# Substitutions in a nanobody directed at an excisionase-family protein

The target was an excisionase-family protein from Aurantimonadaceae that contains a DNA-binding domain; the sequence used may represent one domain of it. The site comprised a helical surface and the neighbouring strands and loops.

Target sequence: MRSESVSRGALTVDEFCAWASIGRSKFYNEVNAGRLLVRKLGRKSVVTMTDAQAWLDSLPVLETREAA

Starting nanobody (VHH) sequence: DVQLVESGGGLVQPGGSLRLSCAASGFTDDIDHESWFRQAPGKEREFIGAIDISDGKTYYADSEKGRFTISRDNSKNTLYLQMNSLRPEDTAVYYCAALAPSKEDPGLFRFYWGQGTLVTVSS

The two are predicted to dock like this:
Amino acid sequence: MRSESVSRGALTVDEFCAWASIGRSKFYNEVNAGRLLVRKLGRKSVVTMTDAQAWLDSLPVLETREAA
Amino acid sequence: DVQLVESGGGLVQPGGSLRLSCAASGFTDDIDHESWFRQAPGKEREFIGAIDISDGKTYYADSEKGRFTISRDNSKNTLYLQMNSLRPEDTAVYYCAALAPSKEDPGLFRFYWGQGTLVTVSS
């Protein structure tokens, strides 16, 4: 089990991509689609841990709910 | 008033080169990243690459390595896409985009888009 970084309330773009196991291309596509929120912290773009978790929870589950 | 304007599109032969430009105005101090996307007929809009305005570092989609180069002239607030060895499959509308604070929620970033410039690669 990986322990989360304690006290970290937000992730930089690179940290989010590592945390989410995605590449930069996927990151930009998710932001463009409106599925991933990016916030301004001073001059930097970050993903808050709240928004990161919401994004993770919103991912579609595989093969569930295909029943009519 | 924010604006992104692409230019440099046109008809080009396979194997040729083309340089696209994107002039930004009205929000250059707030832009976090500028990027290029493209959309071919019948396909979803595809990320090509981006540049971080603060340090000039570039990032490319895995599928576009080797033929396209992104650069920026900060004195002109202009983003460039140099495309080499063009193929018919590169035919698409090319869009410039800026990742900048949302007008609706300034604590959030979103993309702002230009109008697009058409590139046609055909014999």

All structures and binding effects described here were predicted, and none was measured. Numbering is sequential along each chain and follows no antibody scheme.

In the starting model, binder His33, Phe47, Ala50, Tyr59, Phe111 and Trp113 covered the helical surface between target Arg24 and Asn32. The binder's CDR3 loop formed backbone hydrogen bonds with target Val38 and Lys40, while its CDR1 loop reached target Lys40 and Ser45. Each trial was made on, and compared with, the best design so far, termed the baseline.

## Trial 1: F111Y

F111Y in CDR3 left predicted affinity about the same and was not retained. Binder Phe111 had rested against target Tyr28, Val31 and Asn32. The tyrosine variant could not be placed reliably, so the role of its added hydroxyl remained unclear.

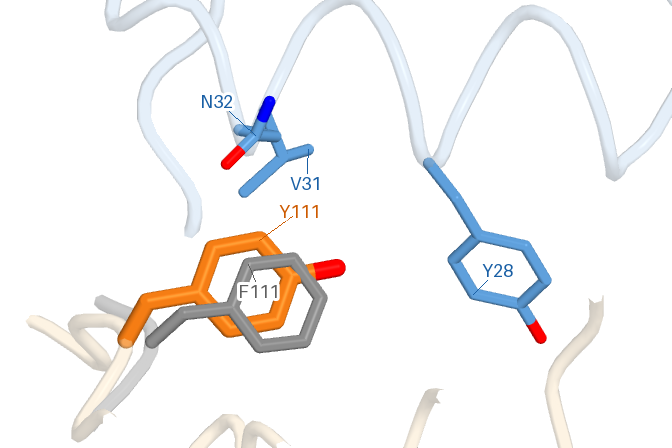
F111Y beside target Tyr28, Val31 and Asn32, with the old side chain in gray, the new one in orange and target residues in blue. In every panel, a dashed line is a polar contact in that particular model; the discussion ignores those that don't recur across predictions.

## Trial 2: D32H

D32H in CDR1 came out ahead in the prediction and became the baseline. Like the aspartate, binder His32 hydrogen-bonded to target Ser45, but it also lay against target Arg43 and Lys44. Binder His33 exchanged a hydrogen bond to target Arg24 for one to Ser45, and binder Phe37 reached target Asn32. The imidazole ring probably helped by covering more surface while remaining able to hydrogen-bond.

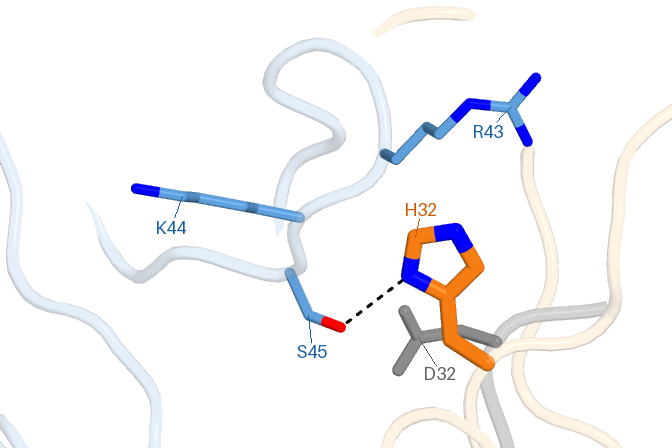
D32H beside target Arg43, Lys44 and Ser45.

## Trial 3: D29E/H33I

Predicted affinity fell with the CDR1 pair D29E/H33I, which was dropped. Binder Asp29 had made no persistent contact, whereas His33 had lain against target Tyr28 and hydrogen-bonded to it and to Ser45. Loss of the histidine was the likelier cause, but the variant's binding mode was uncertain and this trial did not separate the substitutions.

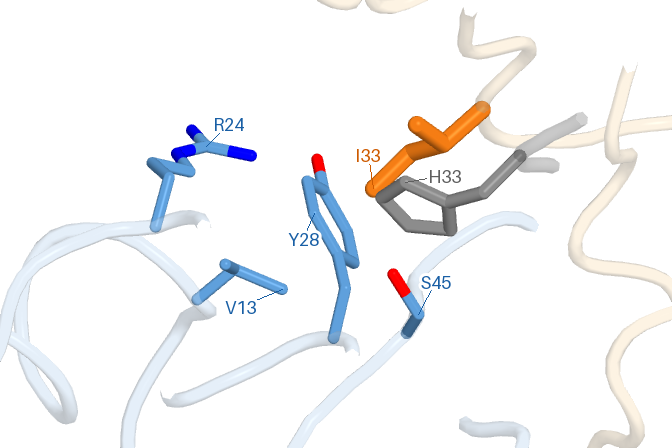
H33I with target Val13, Arg24, Tyr28 and Ser45.

## Trial 4: F109Y

F109Y in CDR3 came out behind in the prediction, leaving the baseline unchanged. Binder Phe109 had nestled among target Val38, Arg39, Lys40 and Ser45, with a backbone hydrogen bond to Val38. No dependable model of the variant complex emerged, but this site may have lacked room for a hydroxyl.

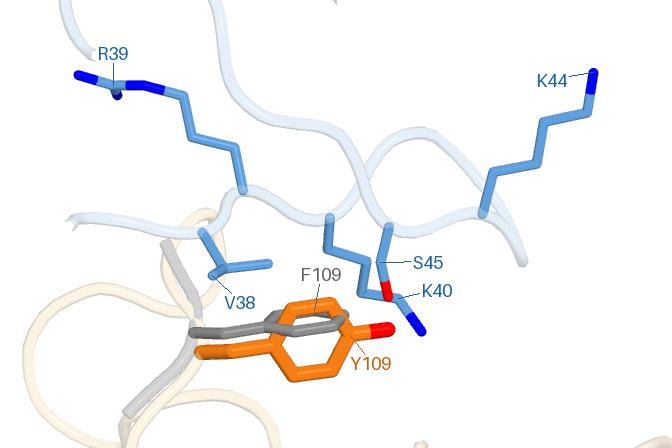
F109Y among target Val38, Arg39, Lys40 and Ser45.

## Trial 5: F111L

With F111L, predicted affinity fell, and phenylalanine stayed. In the baseline, binder Phe111 touched target Val31 and Asn32; leucine reached only Asn32. Contacts elsewhere were both gained and lost, the losses including a salt bridge from binder Asp52 to target Arg24. The shorter, branched side chain seemed unable to span this stretch of helix.

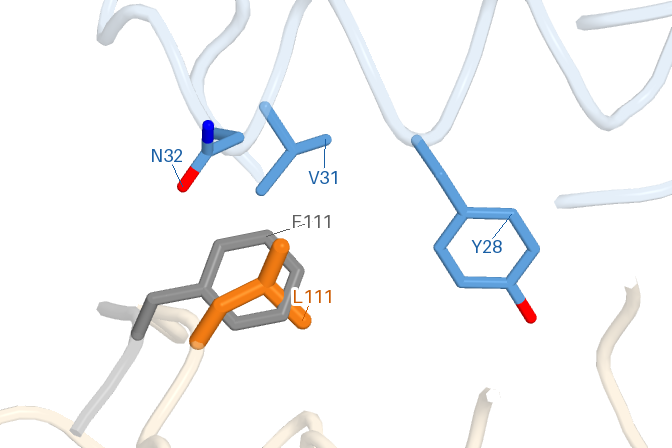
F111L beside target Tyr28, Val31 and Asn32.

## Trial 6: Y59E/F109S

Y59E/F109S came out far behind in the prediction and was discarded. Binder Tyr59 in CDR2 had leaned on target Arg24, and binder Phe109 had occupied the site around target Val38. Removing large side chains from both regions plausibly cost much of the packing, although their shares could not be separated and the variant's placement was unreliable.

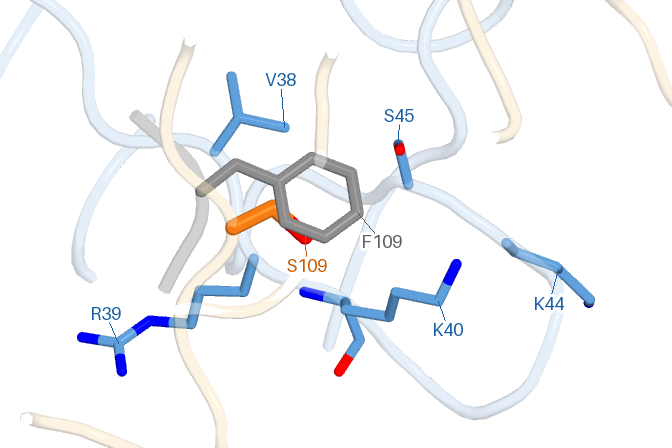
F109S among target Val38, Arg39, Lys40 and Ser45.

## Trial 7: F109L

Predicted affinity rose sharply with F109L, which joined D32H in the baseline. Binder Leu109 kept the backbone hydrogen bond to target Val38 and the packing against Val38, Arg39, Lys40 and Ser45. Binder His32 gained contact with target Lys40, while binder Leu108 lost contact with target Arg39.

These small shifts did not explain so large a gain. Given the result with tyrosine, a compact aliphatic side chain may simply have fitted this site better than a rigid ring.

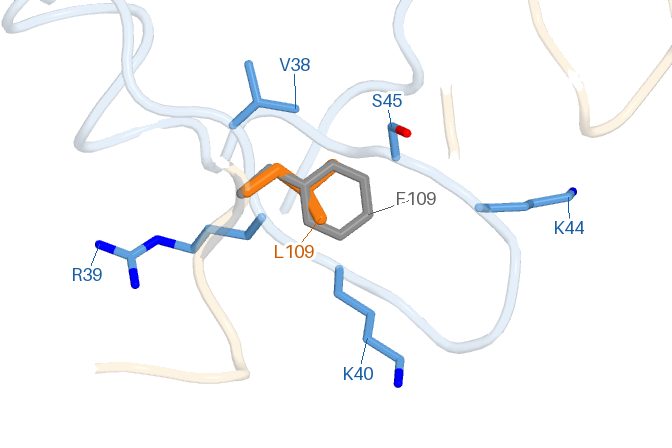
F109L among target Val38, Arg39, Lys40 and Ser45.

## Trial 8: H33I

H33I alone came out far behind in the prediction and was not kept. Isoleucine still touched target Tyr28 but lost the histidine's hydrogen bonds to Tyr28 and Ser45, along with its packing against Ser45. Nonpolar contact was apparently insufficient at this junction of helix and strand, consistent with trial 3.

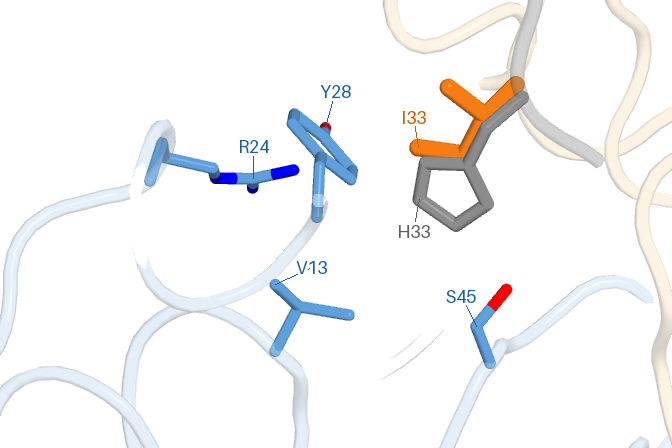
H33I with target Val13, Arg24, Tyr28 and Ser45.

## Trial 9: D30E

D30E in CDR1 finished level in the prediction, so the baseline stood. Although binder Asp30 had formed a salt bridge with target Lys40 in the starting model, it had no lasting partner in this baseline. Glutamate found none either, which probably explained why the extra length made little difference.

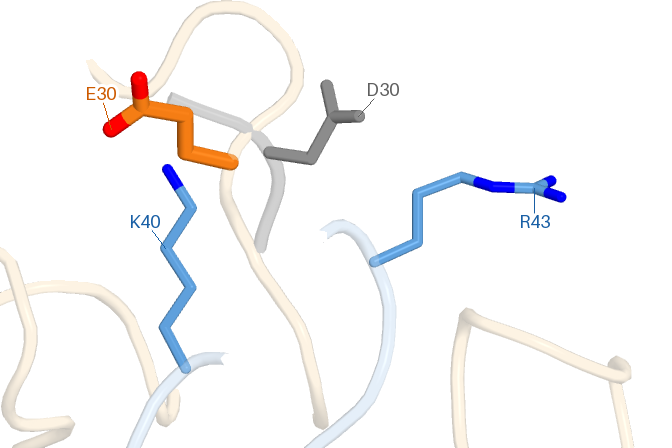
D30E near target Lys40 and Arg43.

## Trial 10: H32T

Predicted affinity fell with H32T, and histidine was retained. Binder His32 had lain against target Lys40, Arg43 and Lys44, hydrogen-bonding to Ser45 and the Arg43 backbone. Threonine kept the Lys40 and Ser45 interactions but appeared too short for the rest. Binder His33 also lost its hydrogen bond to target Tyr28, and new packing by binder Asp30, Pro101 and Leu108 evidently did not compensate.

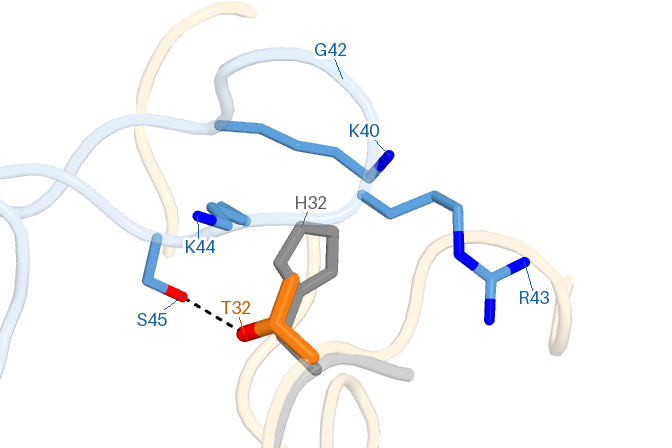
H32T beside target Lys40, Arg43, Lys44 and Ser45.

## Trial 11: H32E

H32E came out behind in the prediction and was set aside. Glutamate formed a salt bridge with target Lys40 and preserved the hydrogen bond to Ser45, but gave up the histidine's contacts with Arg43 and Lys44. Even on this basic patch, complementary charge seemed worth less than the fit of the ring.

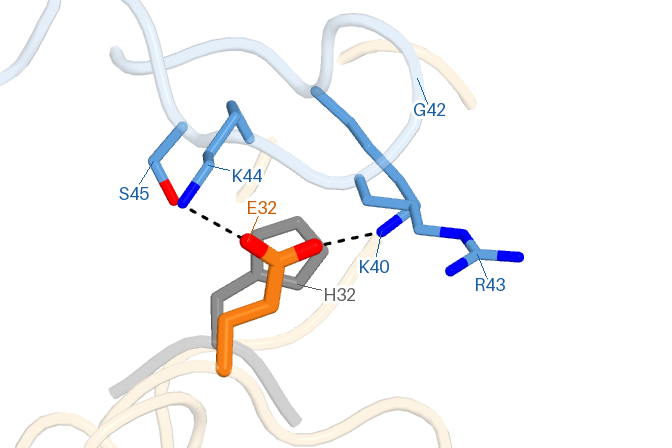
H32E beside target Lys40, Arg43, Lys44 and Ser45.

## Trial 12: H32D

With H32D, a return to the starting residue, predicted affinity fell steeply, and the baseline held. Aspartate, like glutamate, bonded to target Lys40 and Ser45 while losing Arg43 and Lys44. In addition, binder His33 lost its hydrogen bond to target Ser45, and binder Asp52 its salt bridge to target Arg24. This wider disruption may have accounted for the larger penalty.

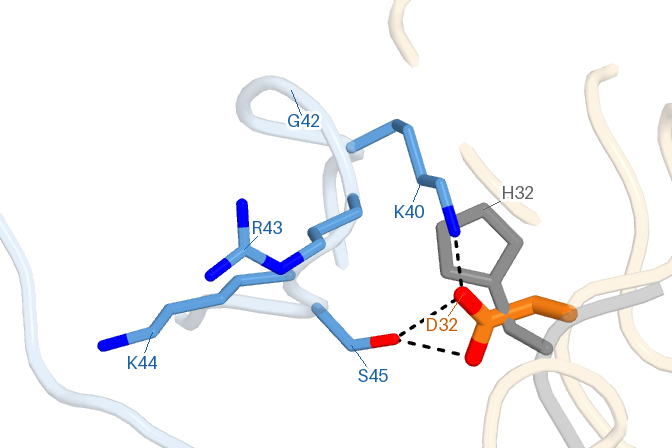
H32D beside target Lys40, Arg43, Lys44 and Ser45.

## Trial 13: Y59Q

Y59Q came out far behind in the prediction and was not carried forward. Glutamine preserved the tyrosine's hydrogen bond to target Arg24 but not its packing on that residue. Despite some new framework contacts, binder His33 no longer rested on target Tyr28 or Ser45, and binder Asp52 lost its salt bridge. A flat ring against the arginine probably mattered more than the hydrogen bond.

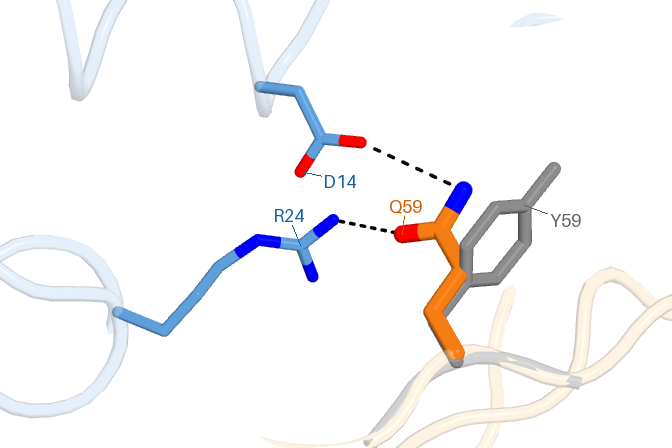
Y59Q near target Asp14 and Arg24, with the old binder superimposed on the new pose.

## Trial 14: H33Q

Predicted affinity fell with H33Q, so histidine remained. Glutamine hydrogen-bonded to target Arg24 and Tyr28 but lacked the histidine's packing and its bond to Ser45. Among other shifts, binder His32 also lost its bond to target Ser45. The penalty was milder than for isoleucine, suggesting that a polar side chain reproduced part of the histidine's role.

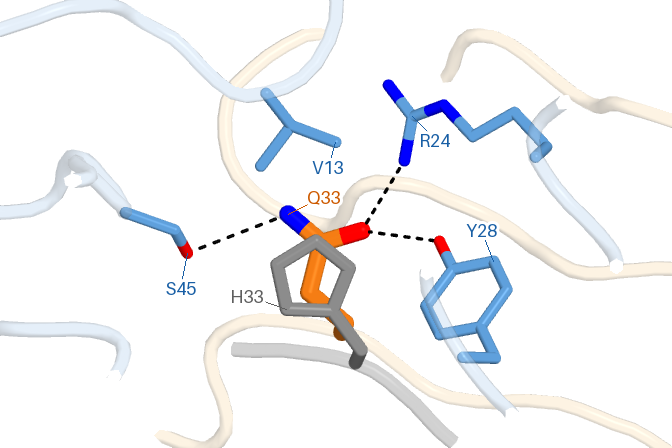
H33Q with target Val13, Arg24, Tyr28 and Ser45.

## Trial 15: D29W/L108W

D29W/L108W came out behind in the prediction, and neither substitution was kept. In this baseline, binder Asp29 formed a salt bridge with target Lys40, which Trp29 only grazed. In CDR3, Trp108 maintained the leucine's contact with target Leu37 and added Arg39, while binder Pro101 met target Lys40. The lost charge pair may have outweighed the added packing, but neither substitution was tested alone.

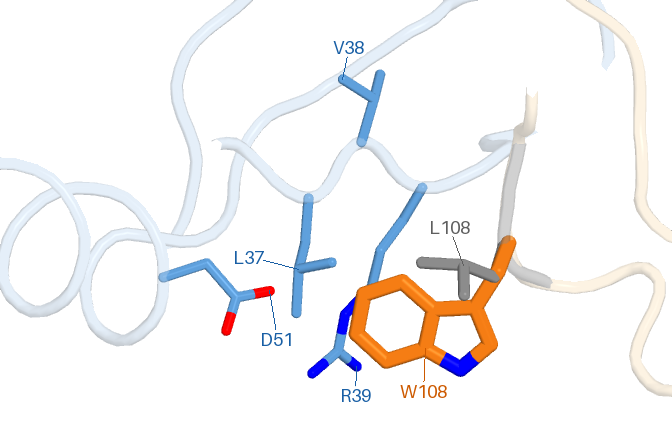
L108W near target Leu37, Val38, Arg39 and Asp51.

## Trial 16: Y59F

Predicted affinity was essentially unchanged by Y59F, and the baseline kept tyrosine. Phenylalanine still lay against target Arg24 but could not hydrogen-bond to it. Together with Y59Q, which kept the bond and lost the packing, this pointed to the aromatic ring as the important feature.

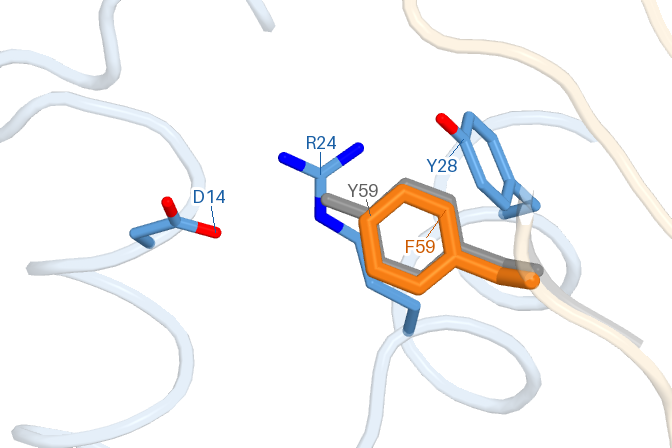
Y59F near target Asp14, Arg24 and Tyr28.

## Trial 17: E104R/F111M

The CDR3 pair E104R/F111M came out ahead in the prediction, and both substitutions entered the baseline. Binder position 104 made no persistent contact as either glutamate or arginine. Binder Met111 touched target Tyr28 as well as Val31 and Asn32, the phenylalanine's partners. Binder His33 traded target Ser45 for Val13 and Arg24, binder Phe37 gained target Tyr28, and binder Asp52 lost its salt bridge.

The long, flexible methionine may have followed the helix more closely. An effect of the charge reversal could not be excluded, however, so the gain belonged to the pair.

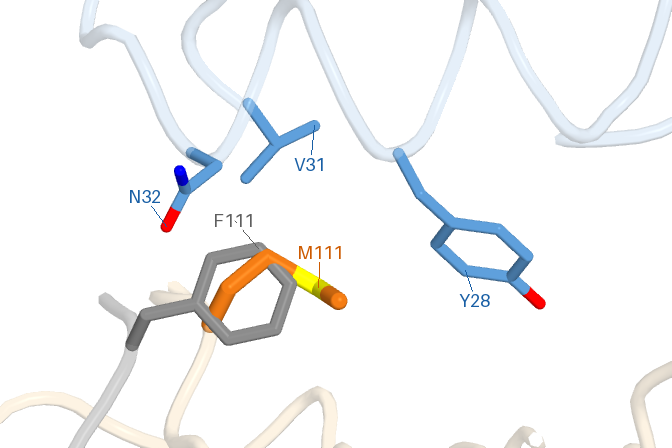
F111M beside target Tyr28, Val31 and Asn32.

## Trial 18: P101V

Predicted affinity fell sharply with P101V in CDR3, and proline stayed. Binder Pro101 had only brushed target Lys40, and the variant could not be positioned with confidence, so contacts did not explain the loss. Proline's restricted backbone may have helped shape the loop.

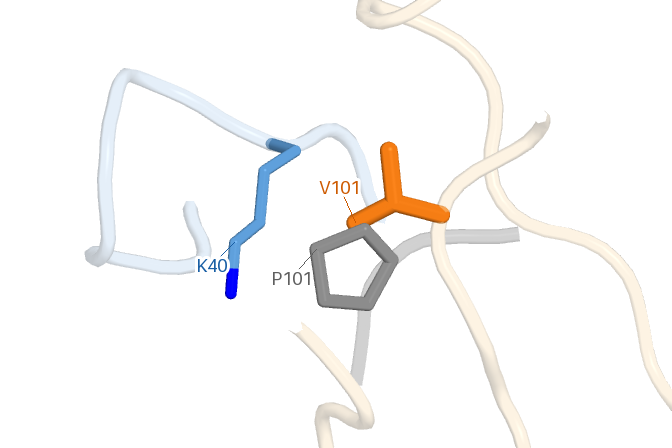
P101V near target Lys40.

## Trial 19: A50W

A50W in CDR2 came out far behind in the prediction and was dropped. Binder Ala50 had sat against target Tyr28, whereas tryptophan lay on Arg24. Binder His33 lost its hydrogen bond to that arginine, and binder Lys57 and Tyr59 lost their salt bridge and hydrogen bond, respectively, to target Asp14. The bulky indole probably crowded a closely fitted region.

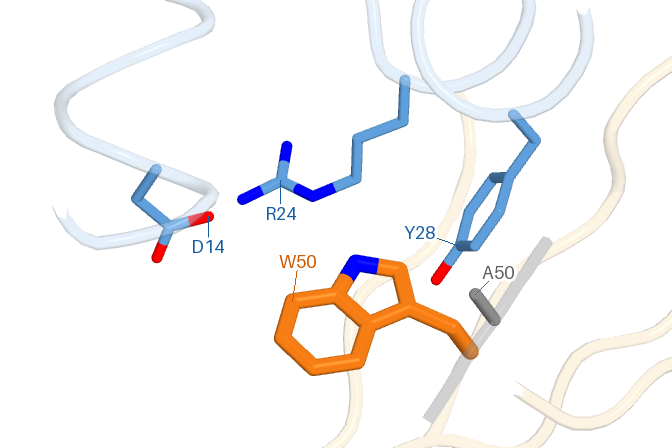
A50W near target Asp14, Arg24 and Tyr28.

## Final design: D32H/E104R/F109L/F111M

The best design overall carried D32H/E104R/F109L/F111M. It came out far ahead of the starting nanobody in the prediction, and its interface was modelled with confidence.

Final sequence: DVQLVESGGGLVQPGGSLRLSCAASGFTDDIHHESWFRQAPGKEREFIGAIDISDGKTYYADSEKGRFTISRDNSKNTLYLQMNSLRPEDTAVYYCAALAPSKRDPGLLRMYWGQGTLVTVSS

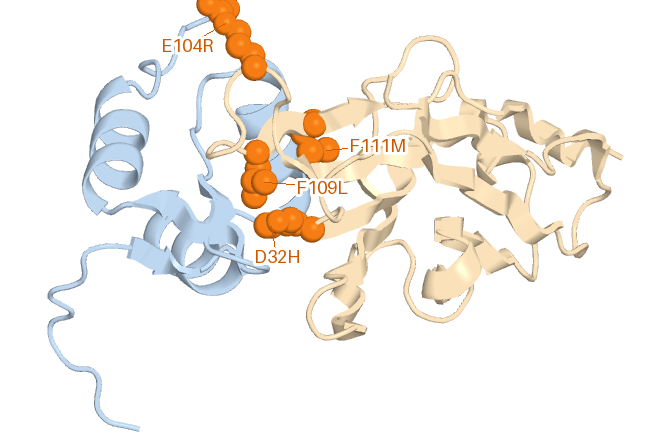
The final complex, with the target in pale blue, the binder in pale orange and side chains that differ from the start as orange spheres.

## What the predictions favored

Along the target's strands and loops, the predictions favored backbone pairing supported by well-fitted side chains. Binder Gly107 and Leu109 hydrogen-bonded to the backbone of target Lys40 and Val38, and position 109 preferred leucine to either aromatic residue tried. At binder position 32, histidine combined packing and hydrogen bonding around target Arg43 and Ser45, while binder Asp29 supplied an acidic partner for target Lys40.

On the helical surface, the interface centred on target Tyr28, surrounded by binder His33, Phe37, Phe47, Ala50 and Met111, and on target Arg24. Here the predictions favored a binder with a hydrogen-bonding ring at 33, a small residue at 50 and an aromatic ring at 59. Position 111 appeared to need reach, from an aromatic residue or methionine, although methionine was tested only alongside E104R.

The predictions argued against acidic or short residues at binder position 32, isoleucine or glutamine at 33, bulk at 50 or 109, loss of the ring at 59, valine in place of Pro101, and leucine at 111. Overall, they favored preserving close packing over trading it for a salt bridge or hydrogen bond.